# A nanobody against the copper chaperone PCu(A)C

The surface this nanobody covers on PCu(A)C, a copper chaperone from Pseudoalteromonas, is a stretch of strands and loops where hydrophobic side chains lie among glutamates. Every structure and binding verdict here comes from prediction, and none has been measured.

Target sequence: MYKRIMSALWMLLAVQSQAAEEALTIDSVVPSHMELAFPNDAKVYPDSSDFTVLNTVLMSNDSGERFATVTLKNQSSGRRTLTQKHLLALTANGQRIMPMELSEHFNGGETLSLTLSFGESKFPLLQVYTRN

Starting nanobody: QVQLQESGGGLVQPGGSLRLSCSASGSTLNIYRMGWYRQALGKQRELVANITYSGTAKYIDSVKGRFTISRDNAKNMVYLQMNSLKPEDTAVYFCNAKAYPRRVPGEFYDYWGQGTQVTVSS

Residues are numbered sequentially along each chain, not by an antibody scheme. Swaps are always in the binder, mostly in its three binding loops, CDR1 to CDR3. Each trial modifies the reference, the best design so far, and is compared with it.

## The three loops and the glutamates

What happens when CDR3 takes K98Y, Y100H and R103Y together? The design is inferior by the score. Lys98 and Arg103 form salt bridges with the target's Glu22 and Glu104, while Tyr100 rests on its Leu24 and Phe67. The variant has no reliable pose, perhaps because it gives up both charges and a large ring.

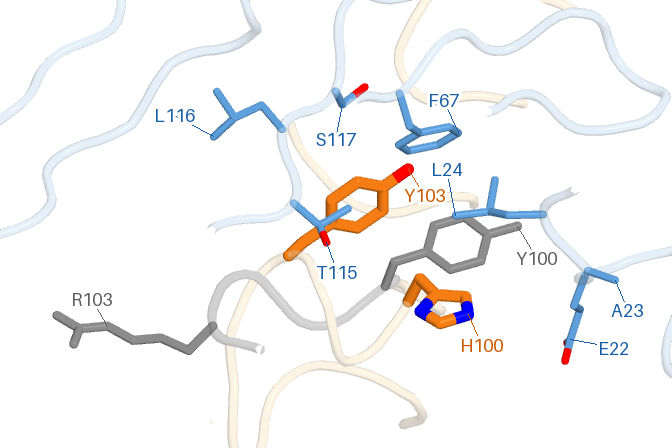
R103Y and Y100H on the reference pose near target Leu24 and Phe67, with old side chains gray, new ones orange and target residues blue. Only one of the repeated predictions is pictured each time, with dashes for its possible hydrogen bonds; the description keeps to bonds found in a majority of the models.

How about S54N in CDR2 with Y100S in CDR3? This pair is predicted to be harmful. Ser54 hydrogen-bonds to the target's Glu120 in the reference, but the variant cannot be placed with confidence. Serine cannot fill the space of Tyr100's ring, though either swap could be responsible.

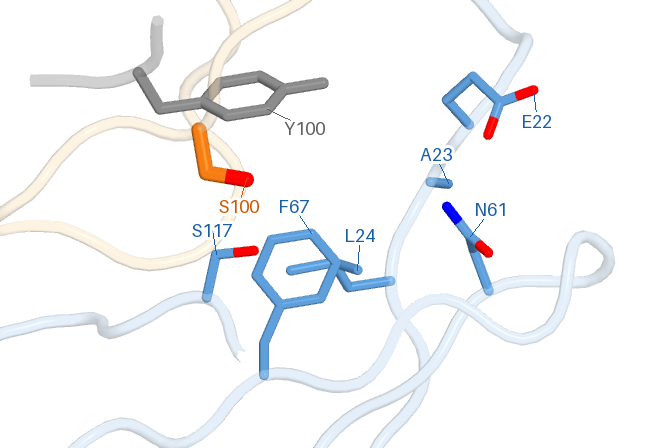
Y100S near target Leu24 and Phe67.

What do N30Y, I31S and R33T do in CDR1? They give what is expected to be a weaker binder. No dependable pose remains, and the swaps remove the side chains behind Asn30's hydrogen bond to the target's Glu101 and Arg33's salt bridge with its Glu65.

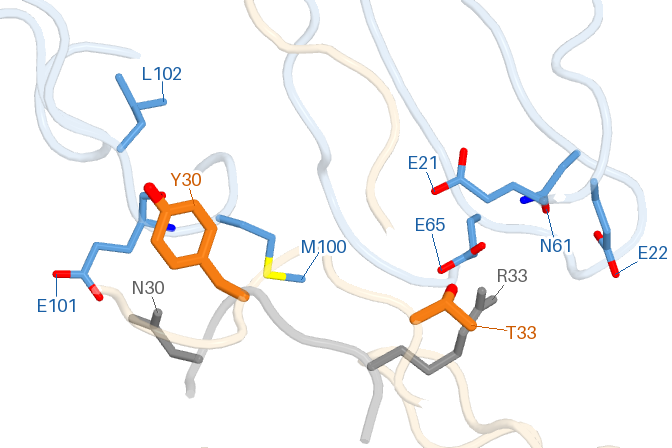
R33T and N30Y near target Glu65 and Glu101.

What follows from Y53W in CDR2? The design is far superior by the score and becomes the reference. Like tyrosine, tryptophan lies against the target's Met100, Ser117 and Gly119 and hydrogen-bonds to Ser117, but it also reaches Pro99 and Phe118. The broader ring probably fits this patch more fully. The pose shifts too, bringing the binder's Tyr32 onto the target's Glu65 and Phe67.

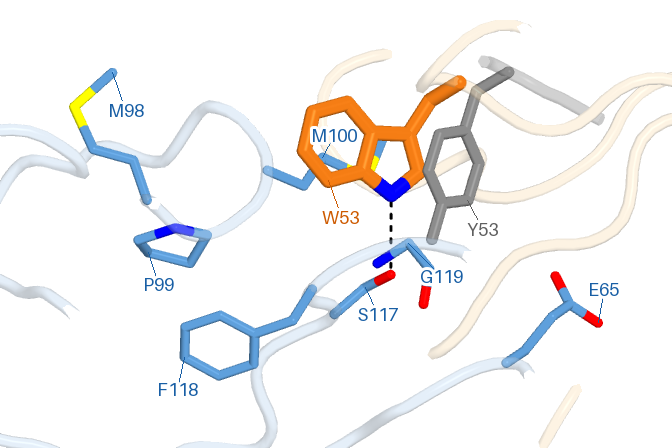
Y53W beside target Pro99, Met100, Ser117 and Phe118.

With Trp53 in place, how do T52N in CDR2 and Y100F and R103Y in CDR3 fare? They are predicted to be very harmful, leaving no trustworthy pose. Thr52 had leaned on the target's Glu65, and Tyr100 had hydrogen-bonded to its Ser117 backbone. As in the first trial, tyrosine replaces the arginine paired with its Glu104, a suspect but unproven cause.

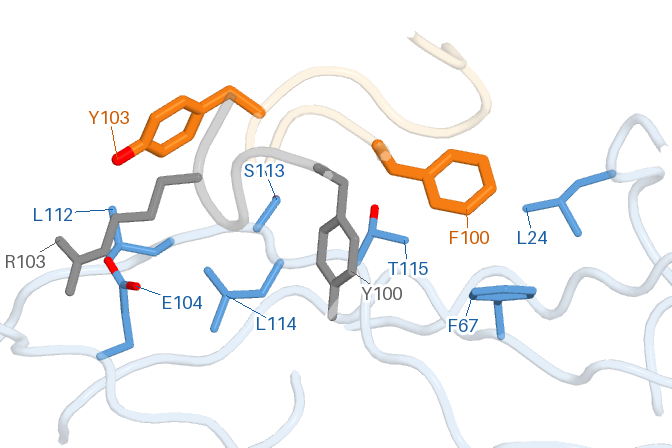
Y100F and R103Y near target Phe67 and Glu104.

And T52N alone? It is inferior by the score. Asparagine only grazes the target's Glu65, where threonine sat closely. The binder shifts, pulling Tyr32 off the target's Glu65 and Phe67 and Trp53 off its Pro99, which may explain the cost.

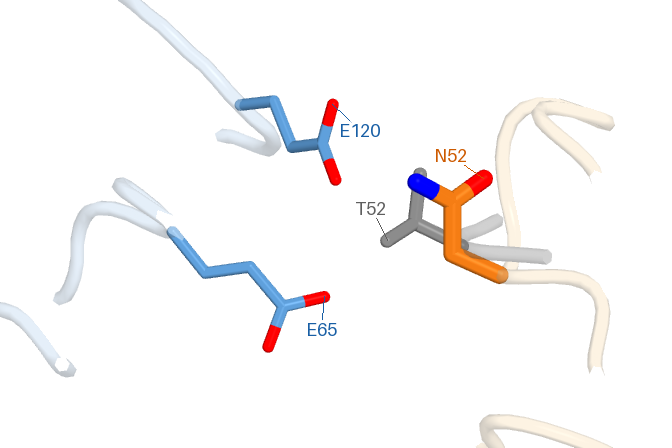
T52N near target Glu65 and Glu120.

What comes of R33Y in CDR1 with R102K and D110N in CDR3? The result is expected to be a much weaker binder. Tyr33 hydrogen-bonds to the target's Glu65 but cannot replace arginine's salt bridges to Glu22 and Glu65. Lys102 loses arginine's fit against the target's Leu102, Glu104 and Leu114, and its backbone pairing with Thr115. Removing Asp110's negative charge near the target's Glu21 does not compensate.

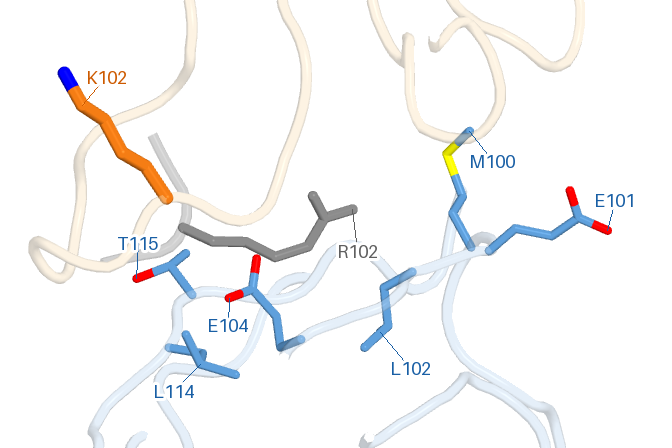
R102K near target Leu102, Glu104, Leu114 and Thr115.

What if T52N comes with P101N in CDR3? The pair is predicted to be helpful, and both swaps enter the reference. In a shifted pose, Asn52 hydrogen-bonds to the target's Glu65 and meets Gly119 and Glu120. Asn101 merely brushes its Thr115. Since T52N alone does worse, P101N makes the difference here, possibly by freeing a backbone that proline constrains.

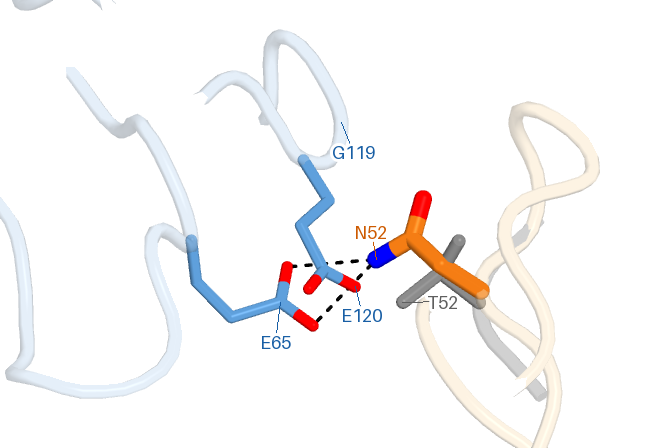
T52N beside target Glu65, Gly119 and Glu120.

## CDR3 and the hydrophobic side chains

What does G106F do in CDR3? It is predicted to be harmless but no real gain, so the reference stands. Glycine has no lasting contact, whereas phenylalanine settles on the target's Ile26 and Met59. The binder's Tyr32 meanwhile leaves the target's Met100, perhaps offsetting the benefit.

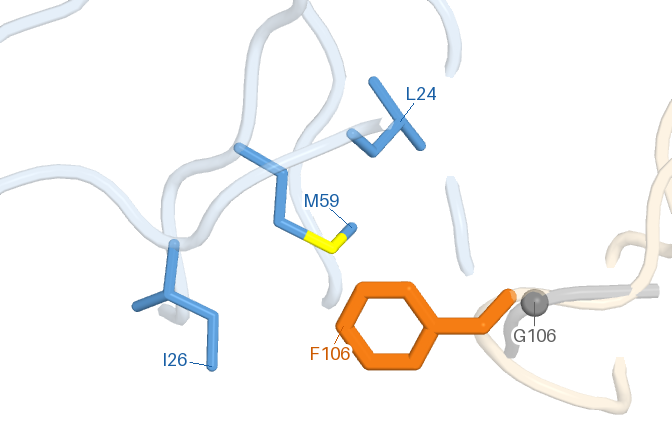
G106F near target Leu24, Ile26 and Met59.

Does the answer change when G106F joins R33K and Y100F? Yes: the trio is superior by the score and is carried forward. Lys33 keeps both salt bridges, and Phe106 again covers the target's Ile26 and Met59. Phe100 keeps tyrosine's contacts with the target's Phe67, Met100, Thr115 and Ser117, without the hydrogen bond. The binder's Arg102 gains hydrogen bonds to the target backbone at Glu101 and Thr115. No single swap can take the credit.

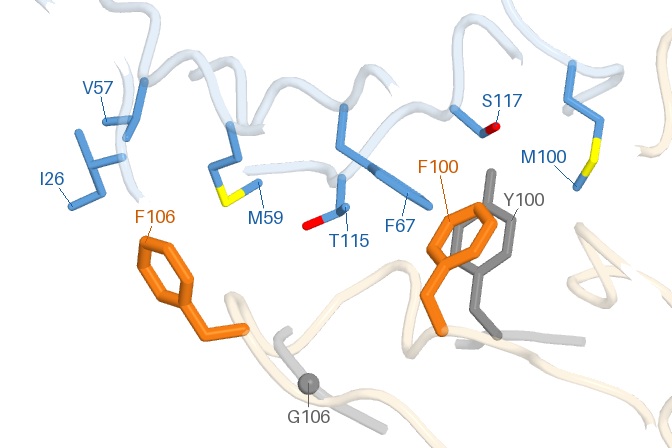
Y100F and G106F near target Ile26, Met59, Phe67 and Met100.

## Around the rim of the interface

How does N30G in CDR1 fare? It is predicted to be very harmful, and no convincing pose emerges. Asn30 has only a glancing contact with the target's Met100, too little to explain this. Glycine may loosen the loop.

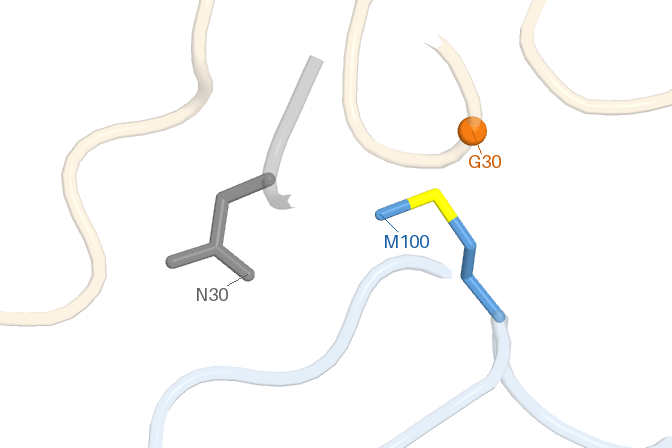
N30G on the reference pose near target Met100.

And I31F next door? This variant is expected to be a far weaker binder. Ile31 also just skims the target's Met100, yet with phenylalanine the pose becomes uncertain. The contacts give no reason, although a bulky ring might distort CDR1.

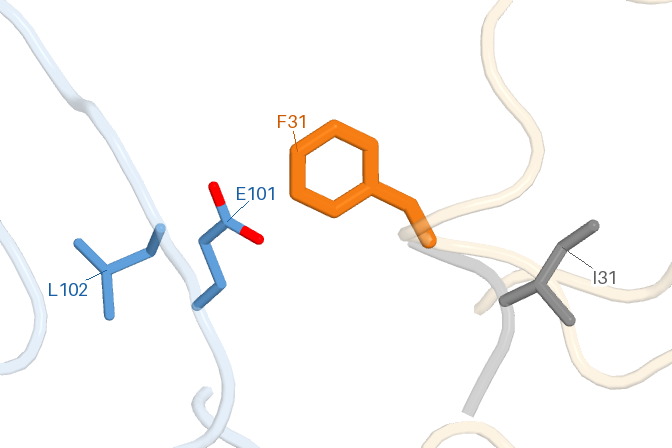
I31F near target Glu101 and Leu102.

What is the effect of F108Q in CDR3? The design is greatly inferior by the score. Phe108 sits against the target's Leu24 and Phe67, and with glutamine no reliable pose is found. A polar amide is probably a poor cover for those greasy side chains.

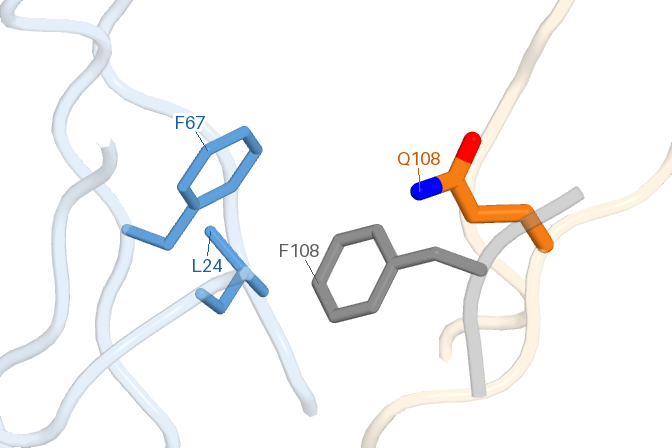
F108Q near target Leu24 and Phe67.

What about reverting CDR2 with N52T? The score hardly moves, and Asn52 stays. Threonine loses the hydrogen bond to the target's Glu65 and only grazes that residue and Glu120, so the bond seems dispensable here.

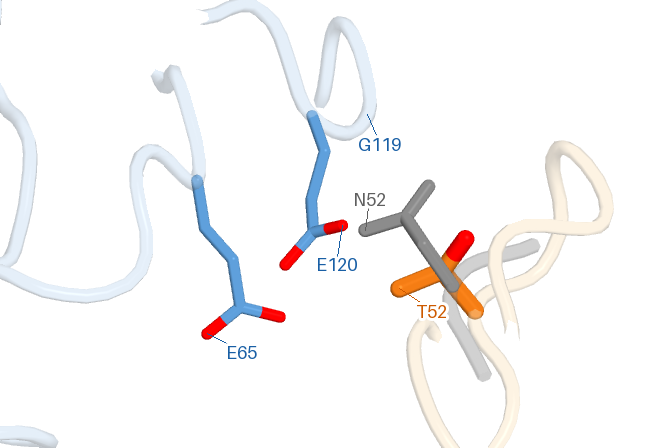
N52T near target Glu65, Gly119 and Glu120.

How does D110F play out in CDR3? It is predicted to be harmless, without improving on the reference. Neither side chain holds a contact with the target, so the ring apparently has nothing to cover.

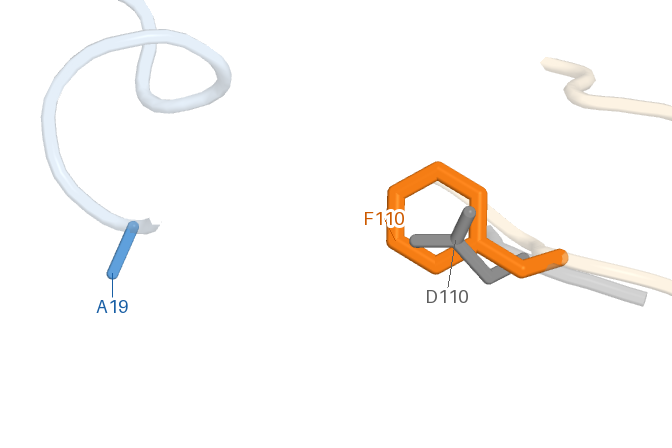
D110F with target Ala19.

What does F106N bring to CDR3? It is predicted to do great harm. Asparagine leaves the target's Ile26 and Met59 for Leu24, hydrogen-bonding to its backbone, and the binder's Tyr32 loses the target's Glu65 and Phe67. Glycine served here earlier, so the trouble may be a polar group upsetting the pose, beyond the missing ring.

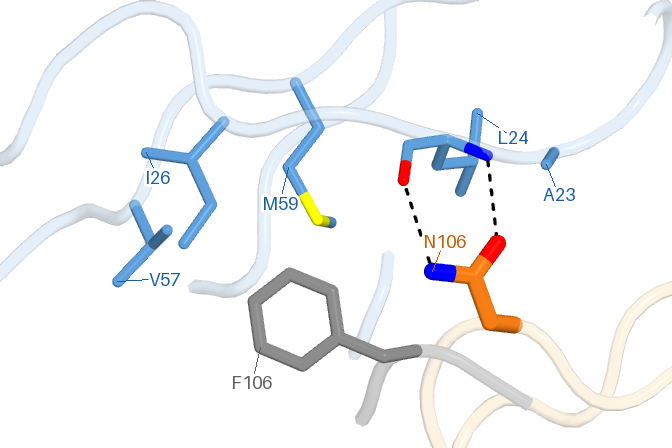
F106N near target Leu24, Ile26 and Met59.

What results from L29V, W53Q and F106V, one in each loop? The variant is expected to be a weaker binder. Val29, like leucine, scarcely meets the target's Met100. Gln53 keeps only Met100 from tryptophan's broad footprint, and Val106 loses the target's Ile26 and just brushes Met59. Losing both rings is the likely cost, though their shares are unknown.

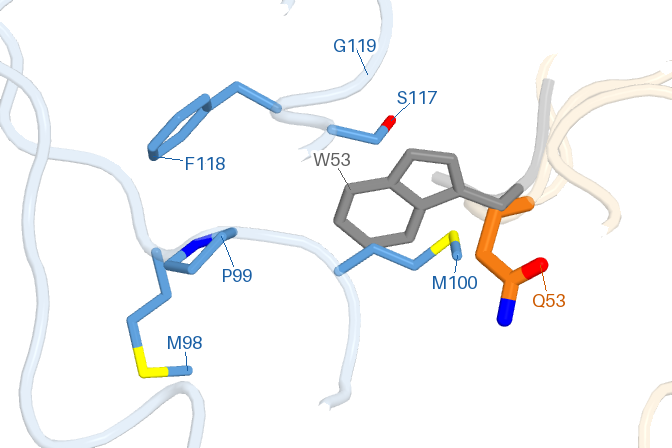
W53Q near target Pro99, Met100, Ser117 and Phe118.

## The whole interface

The best design carries R33K, T52N, Y53W, Y100F, P101N and G106F. It is far superior to the start by the score, with a confidently predicted interface.

Final nanobody: QVQLQESGGGLVQPGGSLRLSCSASGSTLNIYKMGWYRQALGKQRELVANINWSGTAKYIDSVKGRFTISRDNAKNMVYLQMNSLKPEDTAVYFCNAKAFNRRVPFEFYDYWGQGTQVTVSS

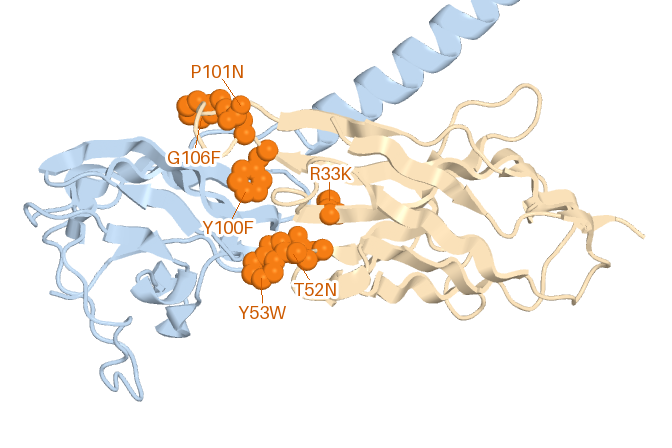
The final complex, with the target pale blue, the binder pale orange and side chains that differ from the start as orange spheres.

The predictions favor aromatic rings over this target's hydrophobic patches. The clearest gain is binder Trp53 across the target's Pro99, Met100 and Ser117 to Gly119. The binder's Tyr32, Phe100 and Phe108 surround the target's Phe67, while Phe106 covers its Ile26 and Met59.

Around these, the favored designs meet glutamates with positive charges: binder Lys33 for the target's Glu22 and Glu65, Lys58 for Glu120, and Arg102 and Arg103 for Glu104. Arg102 also pairs its backbone with the target's strand at Thr115. Evidence for the charges is less direct, since none is swapped alone.

In the binder, position 52 accepts asparagine or threonine once Asn101 is present, and position 110 tolerates a ring without gain. The predictions argue against polar amides at 106 and 108, glycine at 30 and phenylalanine at 31, even though those last two positions hardly reach the target.